The binder, a nanobody, covers a patch of 4a-hydroxytetrahydrobiopterin dehydratase from Trebonia sp. formed by a helix near the N terminus, the loop that follows it and the neighboring strands. The target-binder complexes described here are models, and every binding outcome is a prediction drawn from them.

Target sequence: MDKLTSQQVTAELGTTPGWDVADGQLTRTVTRKDFRDALLYVNAIGYLAEQANHHPDIAITSWNKVTLHLVTHSAGGLTAKDFALARQISELG

Starting nanobody: QVQLVESGGGLVQAGGSLRLSCAASGSTSNIRLRGWYRQAPGKQRELVAAIISSGTITYADSVKGRFTLSRDNAKNTVYLQMNSLKPEDTAVYYCNVNAERVYWGQGTQVTVSS

Backbone model:
């Protein structure tokens, strides 16, 4: 999977709801209803990540705040795999 | 929700200029990307230019040096200044906003006659 150019990243970002780019990584931060909802959300993301064999950094902070980071370390940047998973995660809500 | 109002398209001679505007209203605090895509007849929609939350602006190679994206944060508006227009720039131009959802304008036709 080849590293995307800056133009490709921006084009993909424009069609990837609720994600941003910071420090060369896709980022998403959401506040969930409560801790249970945050944990269930993280579990759903974990399932998608295992199916894709591609794993975000995942953090729950402030009991209901979920922060995600995606990058393809082996490519040294963002790839189509990052955006494919990001879109699936966006579909969870 | 976000509402988008596009303006500025039209017919122009090759070598001419046009300025597109896209004003955003509604729930605008979570906008992460604002920009323009275009779609020519028989072609796939393609990125023209966009600005992300960091302020970084990216242009398609085909428009670099001729088009300039700018923003007026007080008016929640982005502008696309299109100079040295070519017949190849003929397309429907769509305002694009990425927030909690992806929003698209209705599109504005730009026609560059040779």

Numbering runs sequentially along each chain and follows no antibody scheme. A "position" is always on the binder, while residues written like T10 are the target's unless stated otherwise. Each step makes one substitution in the template, the best design so far, and is judged against it.

What does I to F at position 52 do, where the CDR2 isoleucine only grazes the target's L13 and V21?

The modelled interaction gets weaker, so isoleucine stays. The ring rests against T10 and L13, and the binder's L33 trades G14 for T10, while its S53 loses a hydrogen bond to D20. The added bulk seems to unsettle its neighbors.

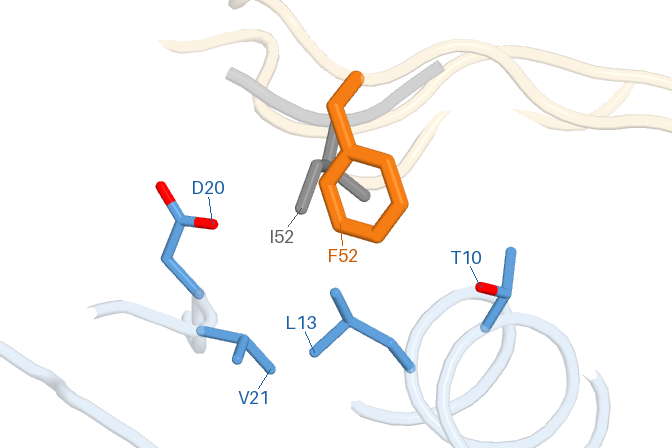
I to F at position 52, with the old side chain gray, the new one orange and target residues T10, L13, D20 and V21 blue. The close-ups each come from a single predicted structure, whose polar contacts are dashed; a bond that most other predictions lack is treated as absent in the text.

In CDR3, an asparagine touches G14 and hydrogen-bonds to its backbone. How does N to L at position 96 fare?

It is predicted to be tolerated, but is not adopted. Leucine still touches G14, which suggests that the hydrogen bond is dispensable.

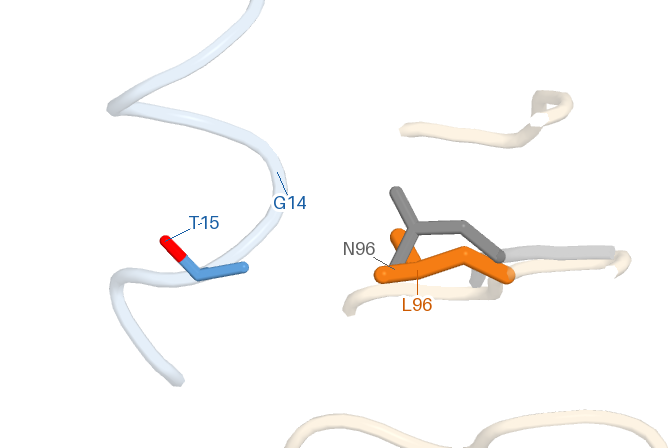
N to L at position 96, beside target residues G14 and T15.

What about L to H at position 33, a CDR1 site lying against L13 and G14?

Predicted binding is essentially unchanged, and leucine remains. Histidine keeps those contacts and hydrogen-bonds to the T10 backbone, perhaps just repaying the cost of burying a polar ring.

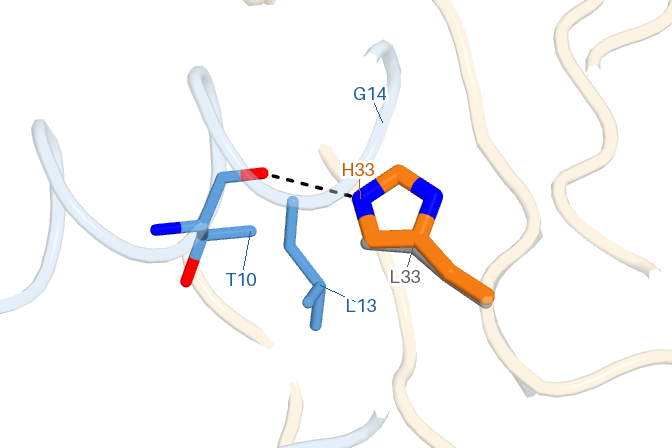
L to H at position 33, with target residues T10, L13 and G14.

A CDR1 arginine lies along G18, W19 and D20. What follows from R to Q at position 32?

The result is a predicted loss, and the template stands. Glutamine reaches W19 and D20 but not G18, while the binder's L33 picks up T10. A shorter, neutral side chain probably suits the acidic D20 less well.

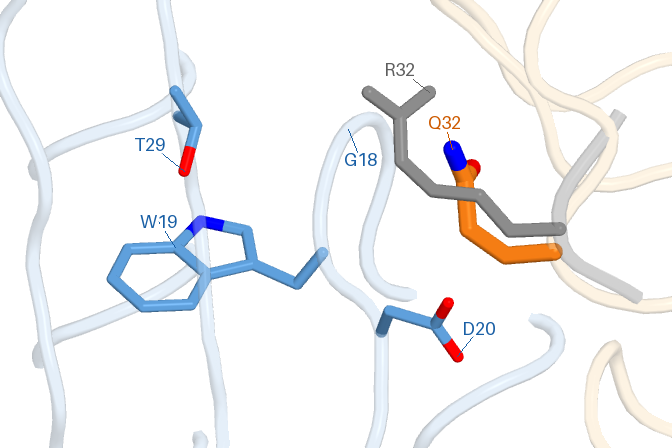
R to Q at position 32, with target residues G18, W19, D20 and T29.

How does the design respond to N to Y at position 98, whose asparagine hydrogen-bonds from CDR3 to the backbone of L13, T16 and G18?

This step is computed to be strongly unfavorable and is discarded. The model finds no reliable placement for the binder. A large ring presumably cannot fit where a small amide nestles against the end of the helix.

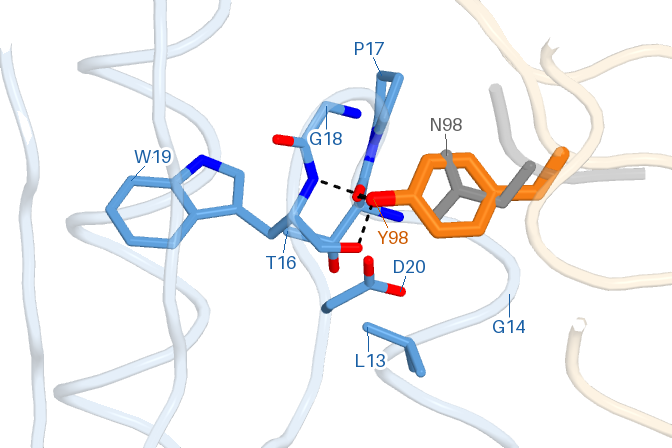
N to Y at position 98, with target residues L13, G14 and T16 through D20.

What happens with L to M at position 33, replacing the leucine that meets L13 and G14?

The modelled interaction gets stronger, and methionine enters the template. It spans T10, L13 and G14, while the binder's D61 gains a hydrogen bond to Q7 and its V102 reaches G14. A flexible, unbranched nonpolar chain may follow the helix surface more closely.

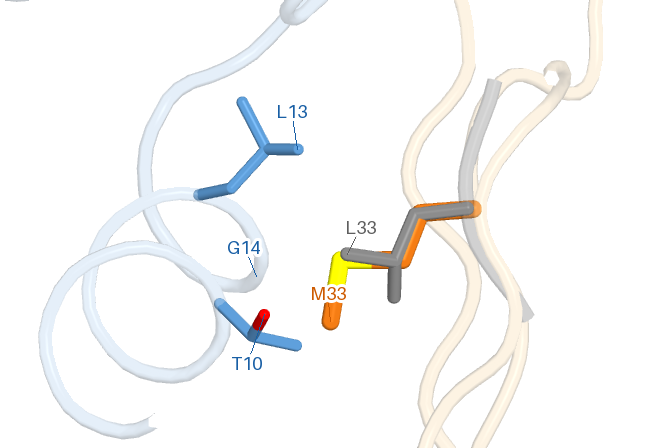
L to M at position 33, with target residues T10, L13 and G14.

A CDR3 valine now sits against G14, T15 and P17. What comes of V to M at position 102?

A large predicted loss follows, so valine is retained. Methionine misses T15, and although the binder's N98 gains contact with P17, its M33 leaves G14 and its Y37 loses its hold on A11. The longer chain may lever the binder off the helix.

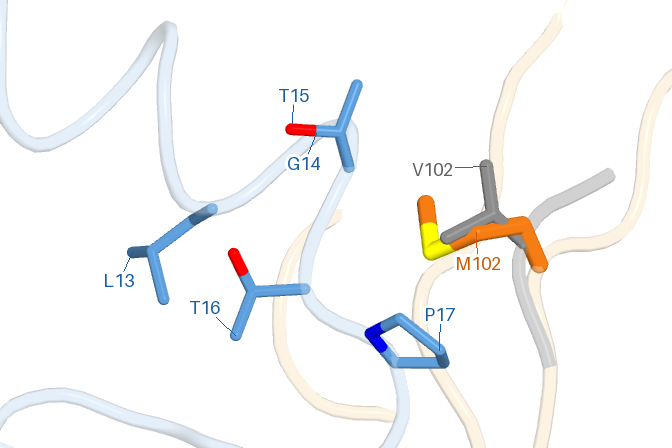
V to M at position 102, with target residues L13 through P17.

Does S to R at position 53 matter, given that this CDR2 serine hydrogen-bonds to D20?

In this template the prediction hardly moves, and serine stays. Arginine forms a salt bridge with D20, apparently exchanging one polar contact for another of similar worth.

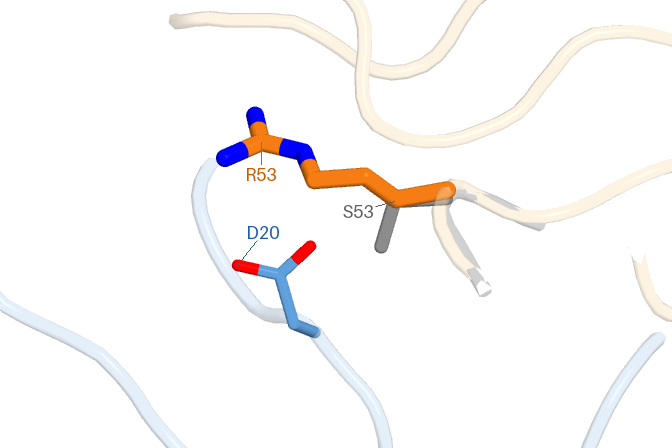
S to R at position 53, beside target residue D20.

And Y to K at position 59, where the CDR2 tyrosine merely brushes Q7?

The substitution is predicted to be tolerated, with no gain to carry forward. Lysine is equally marginal to Q7, so this site probably contributes little.

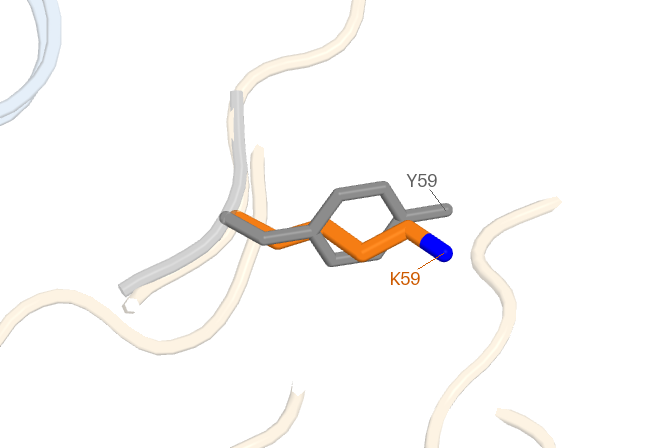
Y to K at position 59, with no target residue near enough to be drawn.

A CDR3 alanine makes a backbone-to-backbone hydrogen bond with G18. What is the effect of A to E at position 99?

It is predicted to be advantageous and joins the template. The backbone bond persists, and the binder's neighboring E100 forms a salt bridge with R28, though its D61 loses a hydrogen bond to Q7. The new glutamate adds no contact itself, so the benefit looks indirect.

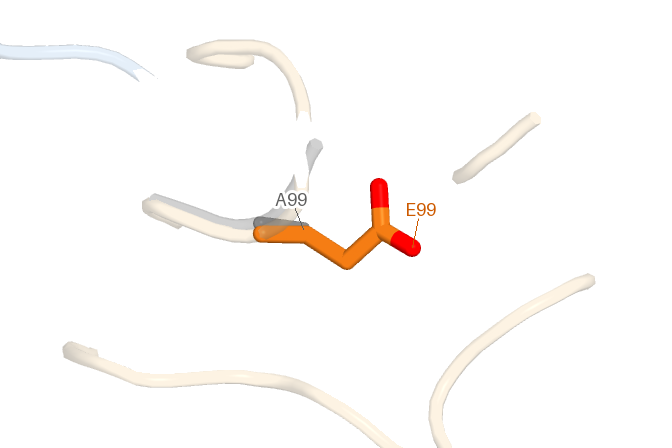
A to E at position 99, with no target residue within drawing range.

What does T to K at position 58 bring, where the CDR2 threonine touches Q7 and T10 and hydrogen-bonds to the latter?

The modelled interaction gets much weaker, and threonine is kept. Lysine still touches T10 but bonds to S6 instead and leaves Q7, while the binder's N98 adds a bond to the W19 backbone. These new bonds apparently cannot replace threonine's close fit.

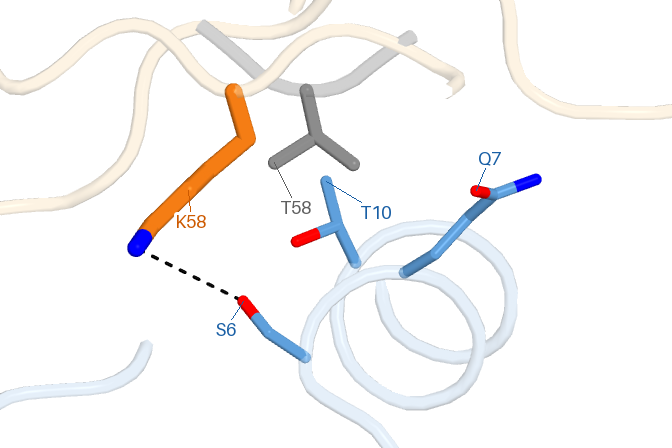
T to K at position 58, with target residues S6, Q7 and T10.

With methionine covering T10, L13 and G14, how does M to R at position 33 turn out?

It is predicted to be severely damaging and is dropped. No trustworthy arrangement of the complex emerges. Since leucine, histidine and methionine are all accommodated, the likely trouble is burying a long, charged group against the helix.

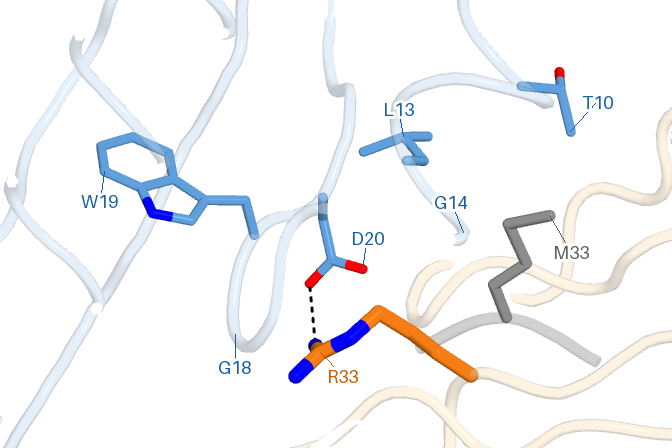
M to R at position 33, with target residues T10, L13, G14 and G18 through D20.

What of N to T at position 98, replacing the amide that bonds to the backbone of L13, T16 and G18?

This is computed to be unfavorable, leaving asparagine in place. Threonine bonds to the G14 backbone and touches P17 instead. The binder's R32 also loses a bond to G18, and its V102 leaves G14. As with tyrosine, the side chain seems unable to reproduce the amide's geometry.

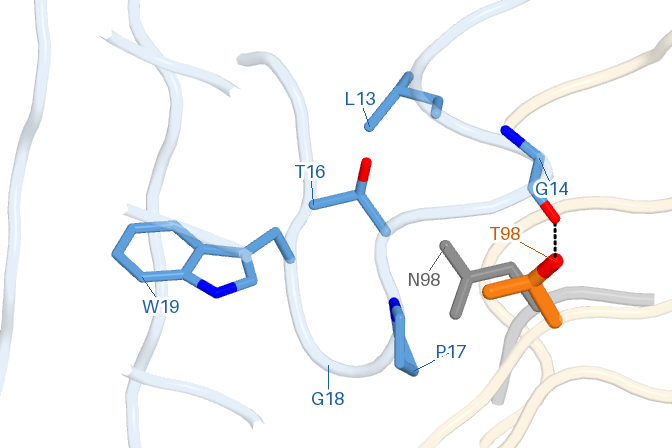
N to T at position 98, with target residues L13, G14 and T16 through W19.

Where does I to Y at position 52 lead, starting from isoleucine's faint contact with L13 and V21?

Modelled binding stays about level, and the template is unaltered. Like phenylalanine, tyrosine meets T10 and L13 while position 33 loses G14 and position 53 its bond to D20. It also hydrogen-bonds to T10, which may offset those losses.

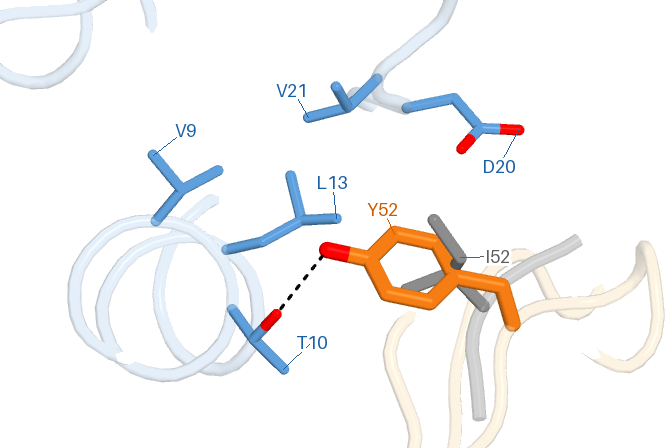
I to Y at position 52, with target residues V9, T10, L13, D20 and V21.

The binder's serine still hydrogen-bonds to D20. What does S to R at position 53 do in the present template?

It gives a predicted gain and is carried forward. Arginine now lies against D20 as well as forming the salt bridge, and the binder's D61 regains its bond to Q7. Only the glutamate at position 99 distinguishes this template from the one used for this substitution earlier, so the benefit appears to depend on it, though the contacts do not show how.

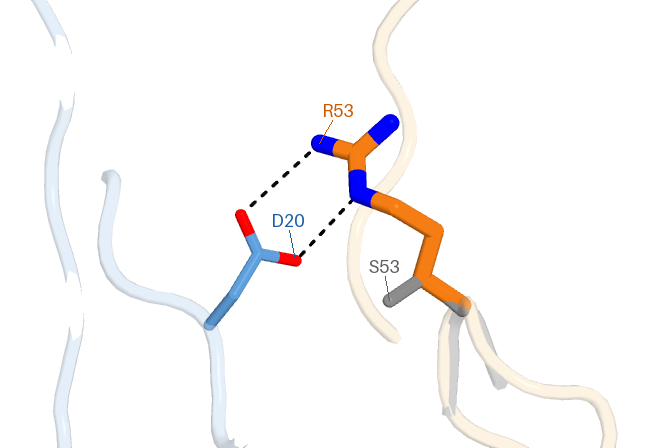
S to R at position 53, next to target residue D20.

How does R to F at position 32 play out? Here arginine lines G18, W19 and D20, bonds to the G18 backbone and forms a salt bridge with D20, but sits near the like-charged R28.

The modelled interaction weakens, so arginine remains. Phenylalanine covers the same residues without the polar bonds, and the binder's R53 loses its salt bridge too. Together with the glutamine result, this suggests that the positive charge is worth any repulsion from R28.

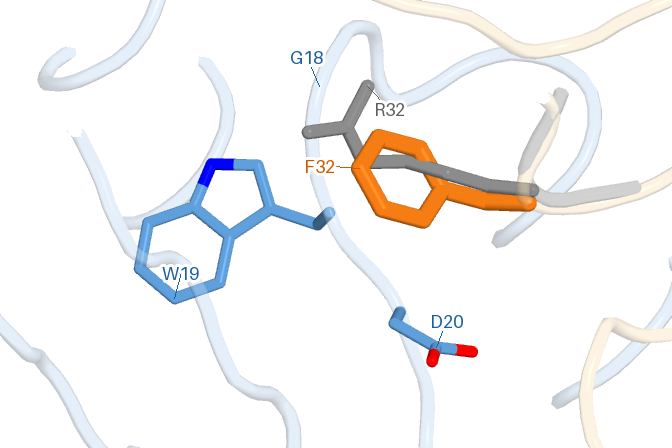
R to F at position 32, with target residues G18, W19 and D20.

What results from I to T at position 52, where isoleucine skims L13 and V21?

It is predicted to be damaging and is set aside. Threonine makes no lasting target contact, the binder's M33 leaves G14, and its R53 fits less closely against D20. Isoleucine may serve mainly to support these neighbors.

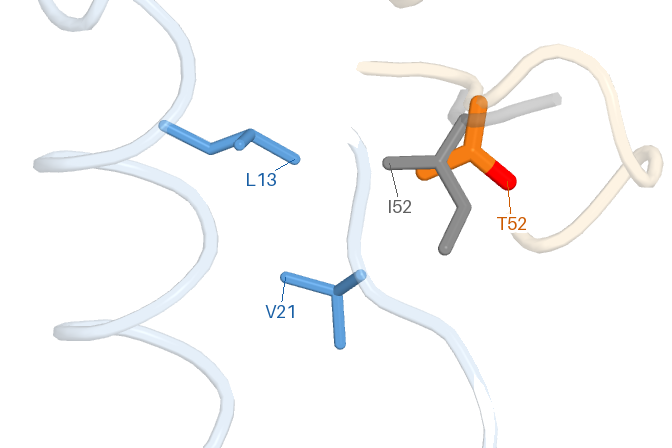
I to T at position 52, with target residues L13 and V21.

The best design overall combines L to M at position 33, S to R at position 53 and A to E at position 99. Its interface is modelled with confidence, and its predicted interaction is far stronger than that of the starting nanobody.

Final sequence: QVQLVESGGGLVQAGGSLRLSCAASGSTSNIRMRGWYRQAPGKQRELVAAIIRSGTITYADSVKGRFTLSRDNAKNTVYLQMNSLKPEDTAVYYCNVNEERVYWGQGTQVTVSS

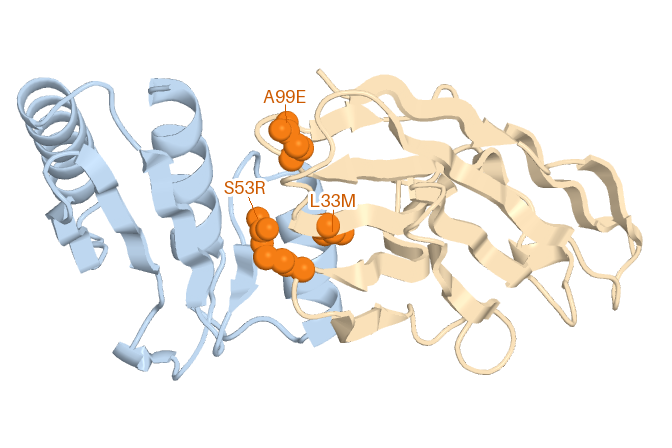
The whole final complex, with the target pale blue, the binder pale orange and the side chains that differ from the start as orange spheres.

Along the target's helix, the predictions favor a flexible nonpolar methionine at position 33, a small hydrogen-bonding threonine at 58 and a compact valine at 102. The binder's framework residues Y37, L47 and W104 complete this face, though none is varied. At the loop, they favor asparagine at position 98 to bond with the exposed backbone. Toward the strands, they favor complementary charges: arginines at positions 32 and 53 around D20, and glutamate at 99 alongside the binder's E100, which pairs with R28.

Positions 59 and 96 appear more forgiving, and position 52 accepts isoleucine or tyrosine more readily than phenylalanine or threonine. The predictions argue most strongly against long, charged side chains at positions 33 and 58 and extra bulk at 98 and 102. They also discourage giving up the amide at 98 or the arginine at 32.